# Fitting a helical minibinder to an acidic sheet

This site poses a problem of mixed chemistry: acidic side chains lie among hydrophobic ones on a set of strands and their adjoining loops. A binder has to cover the nonpolar surface without stranding the carboxylates away from water or a polar partner. The target is a nickel transport protein from Methylophilaceae, possibly one domain of it, and the designs are a ranked series of variants of a 76-residue minibinder. All structures and binding outcomes here come from computation, and none is measured.

Target sequence: MRSLILRHYRLFLLPMLLASQPLLAHEVHIPIGKCWAEAKQIICEGGESDGHPLLDALVEVISYDEKTLFSGKLDDKSRIRFQRPDGKFYILIDAGPGQVIELDWTDIRGI

Starting binder and first baseline: ENLPESYKDFGIMAALAKELRQKAKRLLKTRPDDKALIKMFRLLRVTLRMAEEGRPSRREAIFTILNIARRFLAAQ

Here is the predicted structure of the unmutated complex.
């Protein structure tokens, strides 16, 4: 039932929008991940765009030379905490089938 | 367009993930700042791990990611 108004399609195609609404209708479950710094630690929090928690997602912290620096799972509050690595790194959060969140160290607020 | 369904074998998918990741790595040598290519390279790390783990519930997701990755890298 939820529908989004697509501004790109409101021109002179209104009568055909009723016939093509299944092609324009969408509901996307996008995993959302954010990370921020608190002192010498990084906190990451996961979730889905519809508000459902992201539980037990595997998190890997990987150096730019592809070494695993840390791994663990999100807790029951969809959070994980780890010591800030000394060098450049990125974070992968396995949010489930076909859904992987990738965050570069430059995406971390307060780093 | 999509790979045959016979490619849903985890061993085949792991081998393909390795091959595609190596291709992405080679392309990154000439385009080290290409953000889409970097993200694909990183995604294929998880895809390979999922294929090596071999959990049946992940089979369709791995196959889908490999088709996307194959088409993306072929277009590079």

## 1. R21K

R21K, in helix 1, is predicted to diminish binding sharply. Binder Arg21 forms a salt bridge with Glu66 in a target loop, whereas the lysine mutant cannot be placed reliably on the target. Lysine keeps the charge, so this baseline may depend on arginine's longer reach or broader hydrogen bonding.

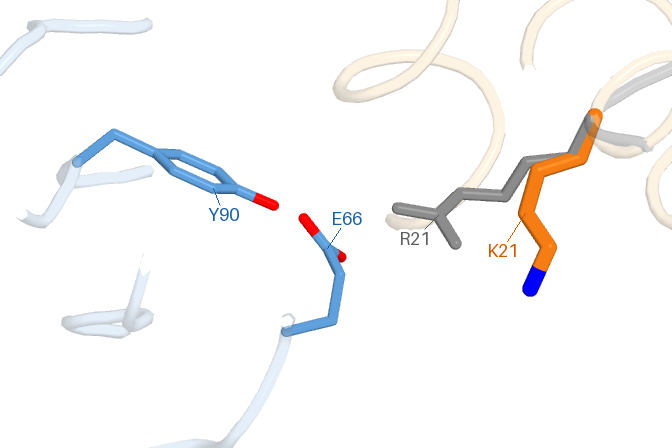
R21K is overlaid on the baseline pose, with the old side chain gray, the new one orange, and target Glu66 and Tyr90 blue. The close-ups each come from a single predicted structure, whose polar contacts are dashed; the description keeps to bonds found in a majority of the models.

## 2. R42I

Predicted affinity decreases greatly with R42I, in helix 2. Binder Arg42 lies against target Tyr90 and Glu102 and pairs its charge with Glu102 and Asp104. Isoleucine cannot form salt bridges, which may explain why no dependable complex emerges.

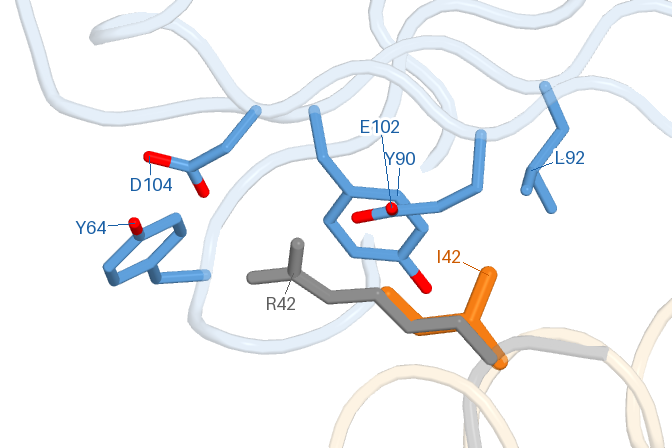
R42I is overlaid on the baseline pose near target Tyr90, Glu102 and Asp104.

## 3. K39R

The helix 2 mutant K39R ranks about level with the baseline. Either side chain forms a salt bridge with target Glu102, so arginine appears to add nothing that lysine lacks. The starting design remains the baseline.

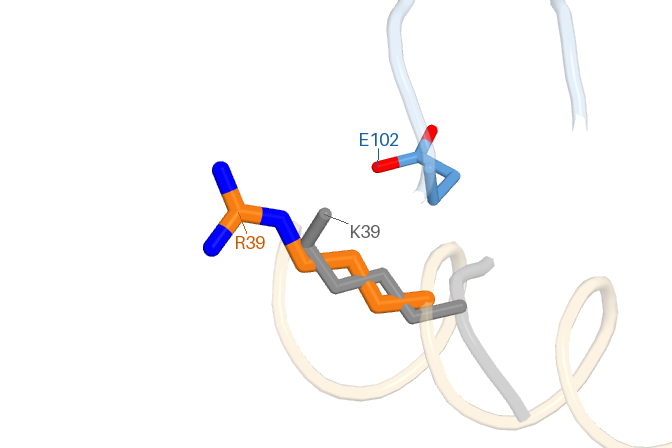
K39R is shown beside target Glu102.

## 4. R58Q

R58Q, in helix 3, is predicted to boost binding. Binder Arg58 pairs with target Asp94, while the neutral Gln58 rests against target Pro97. The binder also shifts: its Arg45 gains a salt bridge with target Glu60, its Met50 meets target Pro97, and its Val46 leaves target Leu92.

Binder Arg49 already pairs with target Asp94, so the lost bridge may be dispensable, and the benefit may come from the new seating as a whole. R58Q is carried forward.

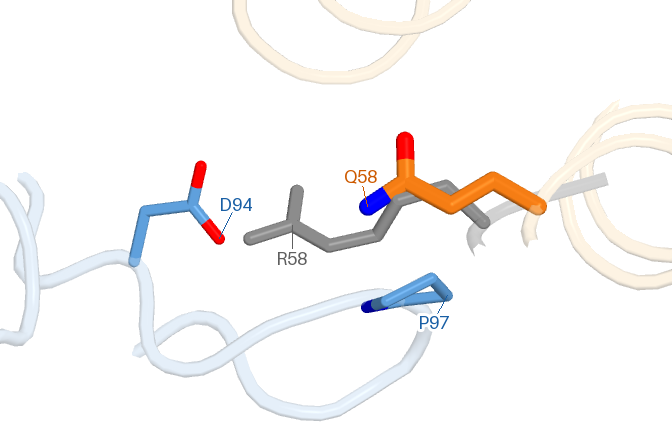
R58Q is shown with target Asp94 and Pro97.

## 5. R55K

Predicted affinity is essentially unchanged by R55K. Neither side chain at this binder loop position keeps a lasting contact with the target, consistent with a site outside the interface. The replacement is not kept.

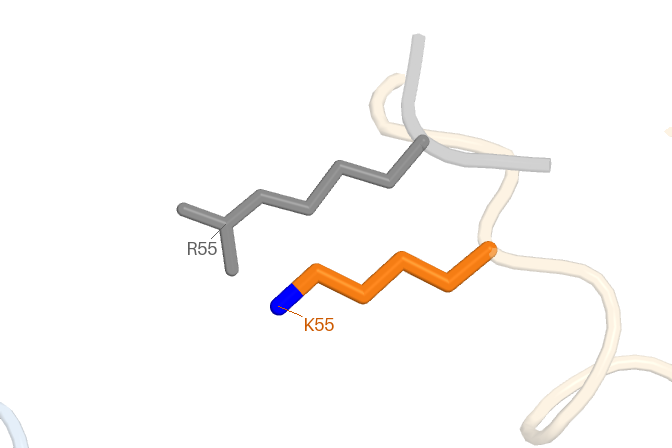
R55K is shown with no target residue near enough to draw.

## 6. R42L

The R42L mutant ranks far worse. Binder Arg42's contacts with target Tyr90, Glu102 and Asp104 give way to an uncertain placement. Leucine suits a helix better than isoleucine yet fares similarly, which points toward the missing guanidinium group as the cause.

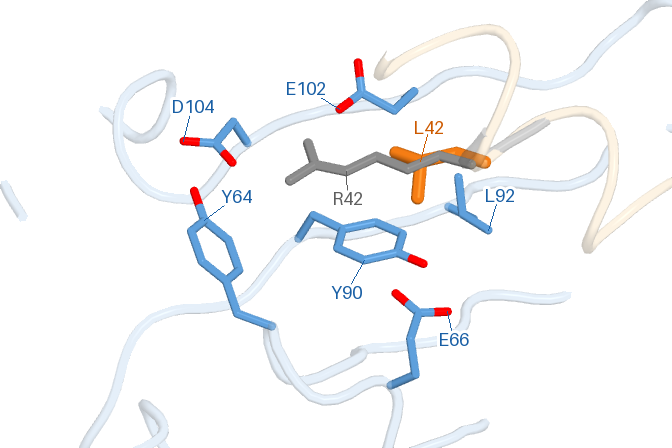
R42L is superimposed on the baseline pose near target Tyr90, Glu102 and Asp104.

## 7. F41N

With F41N, in helix 2, predicted affinity decreases steeply. The ring of binder Phe41 lies against target Glu66, and the mutant has no trustworthy bound arrangement. Even glutamate has a nonpolar stem, which a broad ring probably covers better than a small amide can.

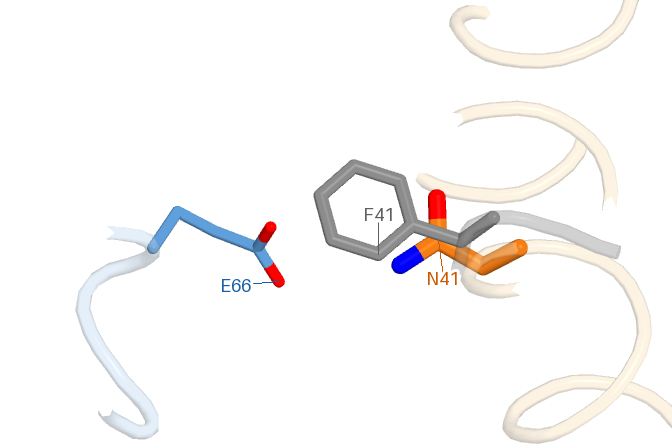
F41N is shown next to target Glu66.

## 8. V46T

V46T, in helix 2, is predicted to diminish binding greatly. Binder Val46 makes a hydrophobic contact with target Val100, but with threonine the docking is unresolved. The side chains have nearly the same shape, so exchanging a methyl for a hydroxyl may carry a desolvation cost that this baseline cannot absorb.

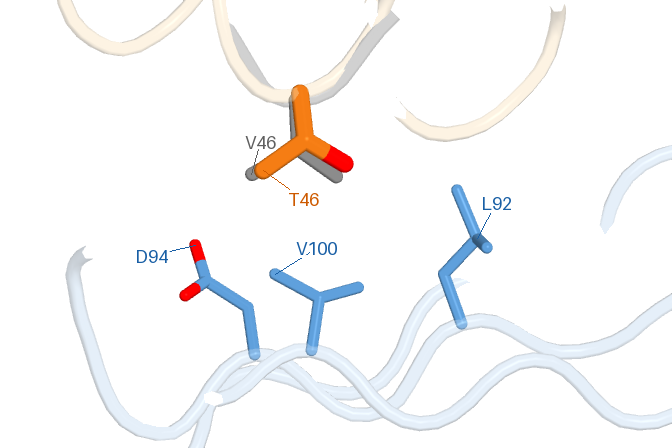
V46T is overlaid on the baseline pose beside target Leu92, Asp94 and Val100.

## 9. R21Y

R21Y ranks far worse than the baseline. Tyrosine cannot reproduce the salt bridge from binder Arg21 to target Glu66, and no convincing complex is modelled. A rigid, neutral ring seems a poor partner for this carboxylate.

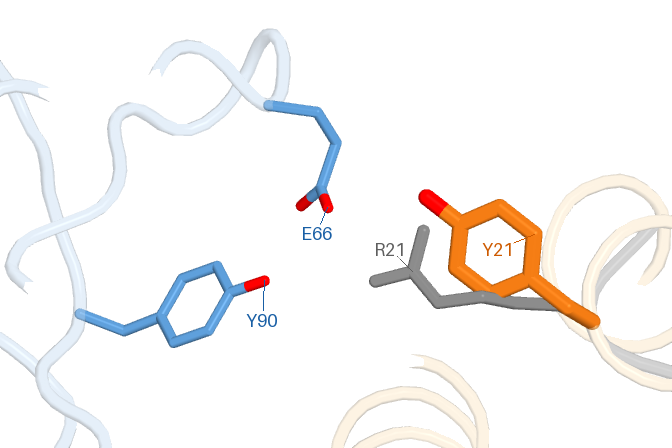
R21Y is set on the baseline pose near target Glu66 and Tyr90.

## 10. I65Q

Predicted affinity increases with I65Q, in helix 3. Binder Ile65 only grazes target Gly98, whereas Gln65 settles against it. Glycine leaves the loop backbone accessible, which may suit a longer, flexible, polar side chain. The salt bridge between binder Lys39 and target Glu102 disappears, suggesting that it is not essential. I65Q joins R58Q in the baseline.

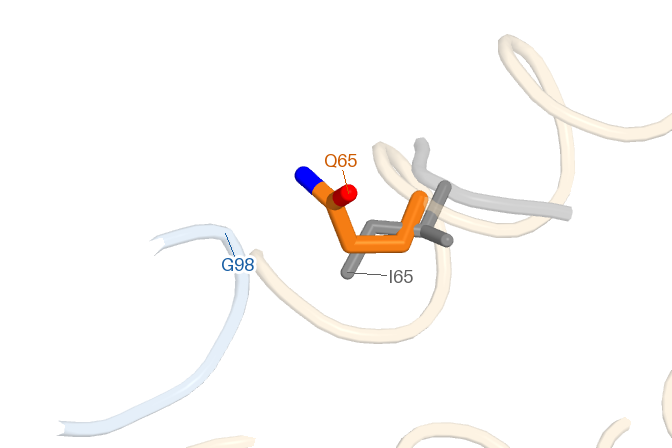
I65Q is shown beside target Gly98.

## 11. R21N

The R21N replacement is predicted to diminish binding severely. Binder Arg21 still pairs with target Glu66 in this baseline, while the mutant finds no well-defined position. Asparagine can donate hydrogen bonds, but it is uncharged and probably too short to substitute.

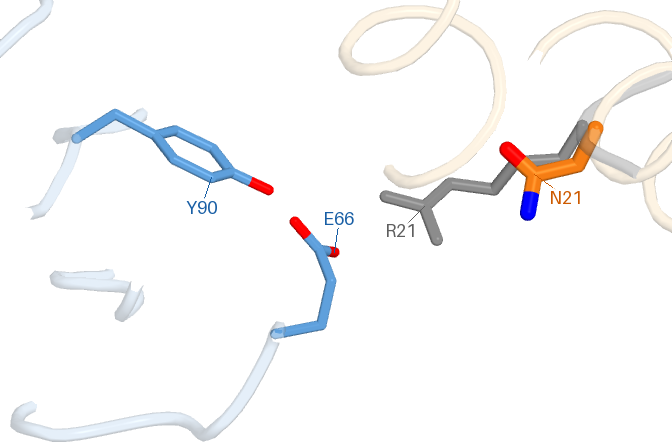
R21N is overlaid on the baseline pose with target Glu66 and Tyr90.

## 12. R42K

Predicted affinity decreases sharply for R42K. Binder Arg42 spans target Glu102 and Asp104 while leaning on Tyr90, but the lysine complex is too uncertain to interpret. Charge alone appears insufficient: a flat guanidinium can share hydrogen bonds between carboxylates in a way that lysine's compact tip may not match.

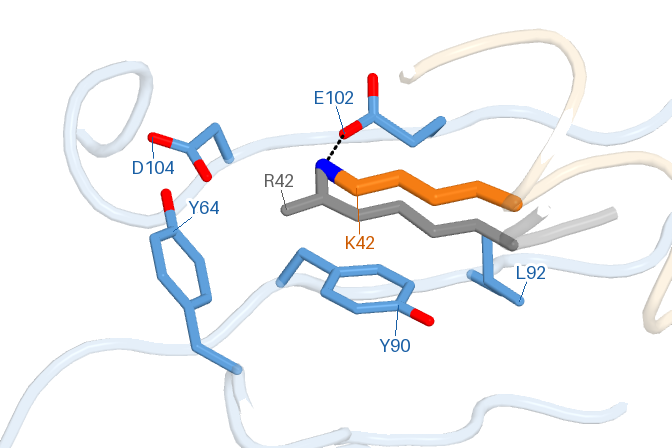
R42K is shown among target Tyr64, Tyr90, Leu92, Glu102 and Asp104.

## 13. V46R

The V46R mutant ranks far worse. In the present baseline, binder Val46 nestles against target Leu92, Asp94 and Val100, and with arginine no reliable binding mode appears. Despite the nearby acid, a long, charged side chain probably crowds this close-fitting, partly hydrophobic spot.

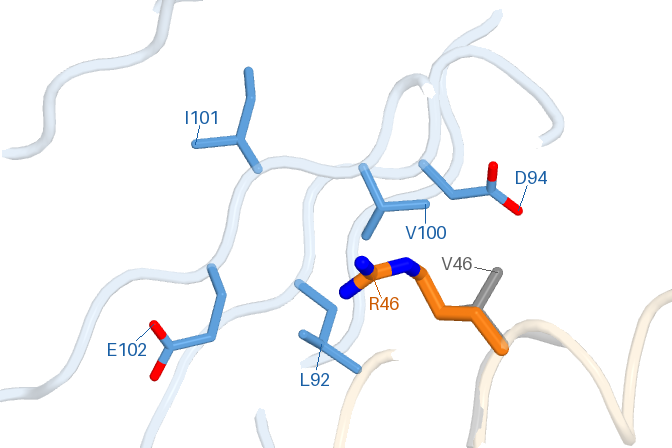
V46R is superimposed on the baseline pose near target Leu92, Asp94 and Val100.

## 14. R42A

R42A is predicted to diminish binding by a wide margin. Alanine removes the atoms with which binder Arg42 reaches target Tyr90, Glu102 and Asp104, and the binder's placement becomes doubtful. Since alanine is unlikely to clash, lost interactions are the more plausible cause.

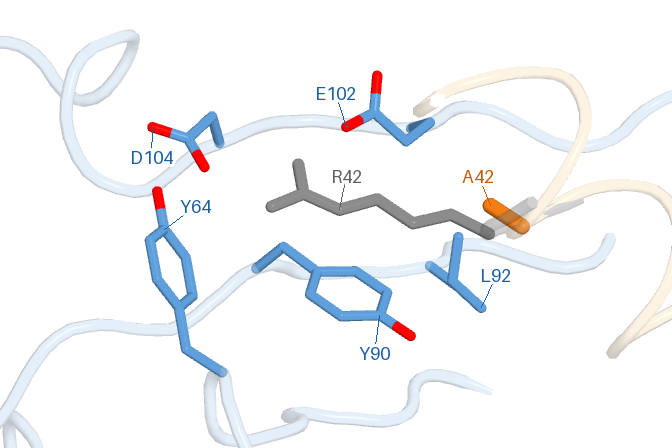
R42A is set on the baseline pose near target Tyr90, Glu102 and Asp104.

## 15. M50A

M50A, in helix 2, ranks better. Binder Met50 contacts target Gly96 and Pro97, while Ala50 touches only the proline. Binder Ile62 and Gln65 now also meet target Pro97, so trimming the methionine may let helix 3 close around the loop. The baseline now carries M50A, R58Q and I65Q.

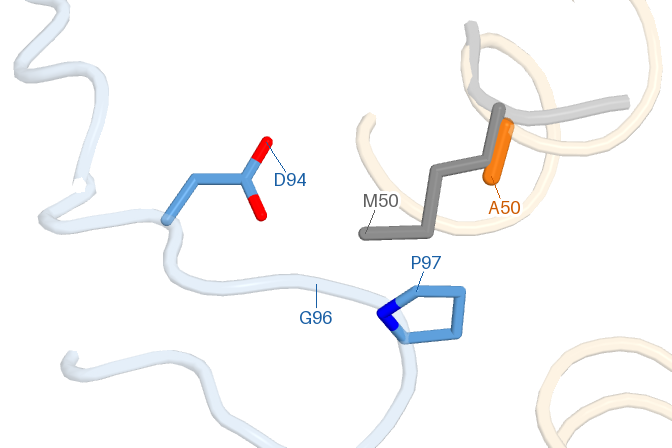
M50A is shown with target Asp94, Gly96 and Pro97.

## 16. V46T

On this baseline, V46T leaves predicted affinity about the same. Binder Thr46 sits against target Asp94 and Val100 just as valine does, although binder Ala50 loses touch with target Pro97.

The same replacement ranks far worse in mutant 8. I65Q and M50A have entered since then and may make the interface more forgiving, but their separate roles in this tolerance are untested. Valine stays.

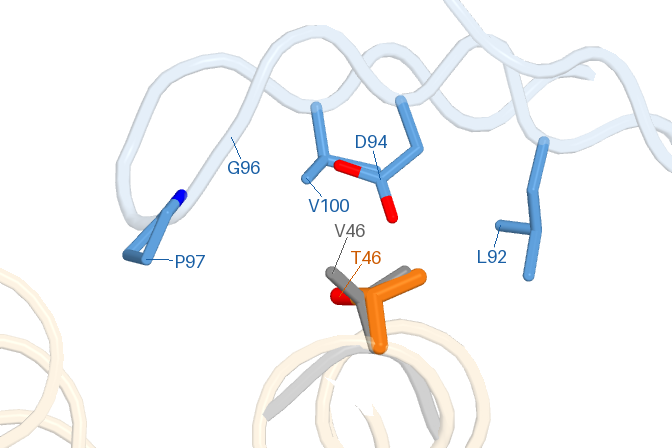
V46T is shown among target Leu92, Asp94, Gly96, Pro97 and Val100.

## 17. R42N

Predicted affinity decreases greatly with R42N. Binder Asn42 hydrogen-bonds to target Tyr90 and Glu102 and touches Leu92, but arginine's salt bridges to target Glu102 and Asp104 are gone. Binder Arg45 also loses its bridge to target Glu66.

Elsewhere, binder Lys39 gains a hydrogen bond to the backbone of target Val100, and binder Leu43 and Val46 reach target Gly98 and Gly96, respectively. These additions apparently cannot repay the lost charge pairing.

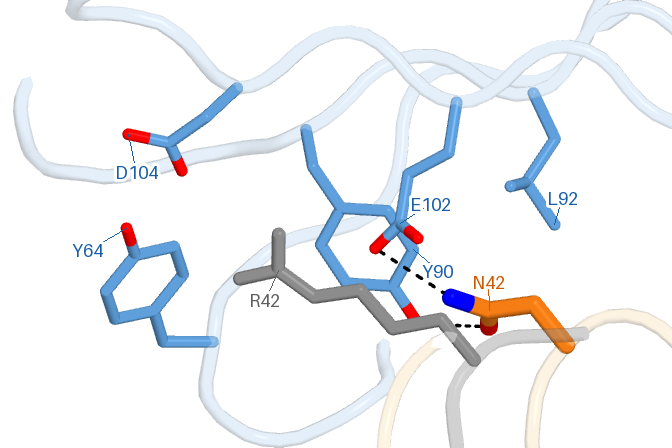
R42N is shown with target Tyr90, Leu92, Glu102 and Asp104.

## 18. I62F

The helix 3 mutant I62F ranks worse. Binder Phe62 contacts target Pro97, as Ile62 does, but binder Ala50 no longer reaches that proline. The larger ring may hold the loop away from helix 2. Mutant 16 loses the same contact at no clear cost, however, so the contacts do not fully explain the result.

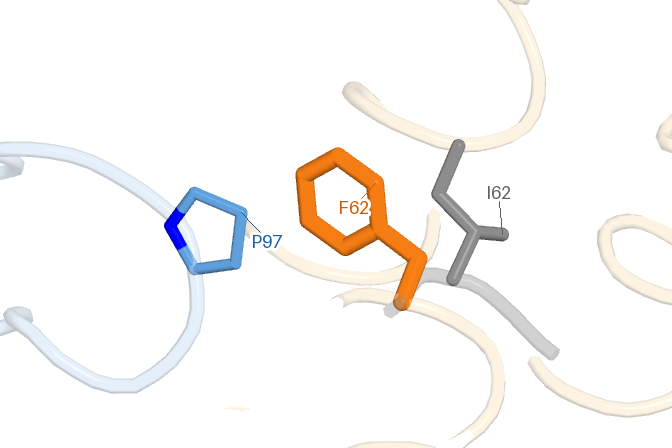
I62F is shown beside target Pro97.

## 19. R21K

R21K now ranks about even with the baseline. Binder Lys21 preserves arginine's salt bridge to target Glu66, in contrast to the uncertain complex of mutant 1. The replacements adopted in between may together steady the interface enough for a shorter cation to serve. Arginine is retained.

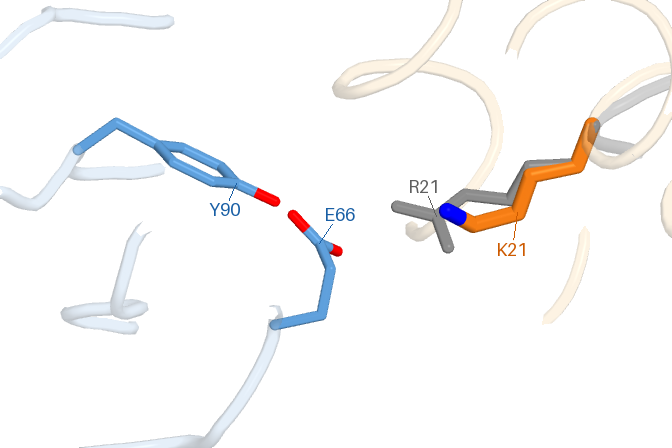
R21K is shown with target Glu66 and Tyr90.

## The final design

The best design overall is mutant 15, which combines M50A, R58Q and I65Q. It ranks far better than the start, and its interface is predicted with confidence.

Final sequence: ENLPESYKDFGIMAALAKELRQKAKRLLKTRPDDKALIKMFRLLRVTLRAAEEGRPSQREAIFTQLNIARRFLAAQ

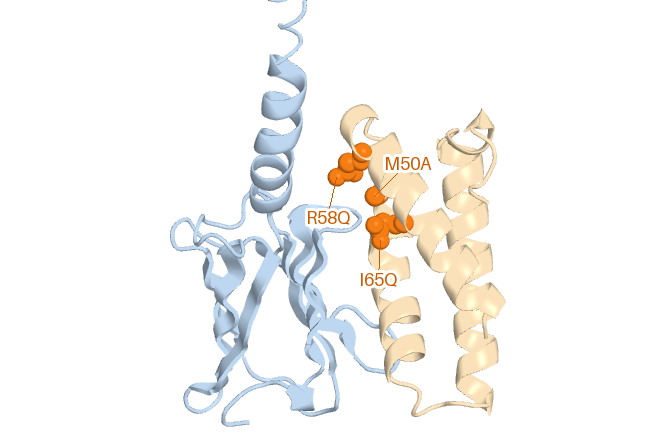
The final complex is shown with the target pale blue, the binder pale orange, and side chains that differ from the start as orange spheres.

## What this target wants from a binder

The predictions favor well-placed positive charges facing the target's acids, mostly from helix 2. Binder Arg42 is the clearest requirement, pairing with target Glu102 and Asp104 beside Tyr90. Binder Arg45 bridges target Glu60 and Glu66, and binder Arg49 bridges target Glu60 and Asp94, though neither arginine is tested by replacement. At binder position 21, a cation is favored opposite target Glu66, with arginine more dependable than lysine.

Between the charges, the predictions favor close nonpolar packing: binder Phe41 against target Glu66, and binder Val46 and the untested Leu43 against target Val100. Around the target's Pro97 and Gly98 loop, they favor small or moderate, uncharged side chains, here binder Ala50, Gln58, Ile62 and Gln65 alongside the untested Ala61.

In the binder, the predictions argue against replacing Arg42 even with lysine, removing the charge at 21, exchanging the ring at 41 for a small amide, or placing bulky side chains at 46, 50 or 62. Lys21 and Thr46 are tolerated only on the final baseline, so even a conservative replacement needs judging in the design that will carry it.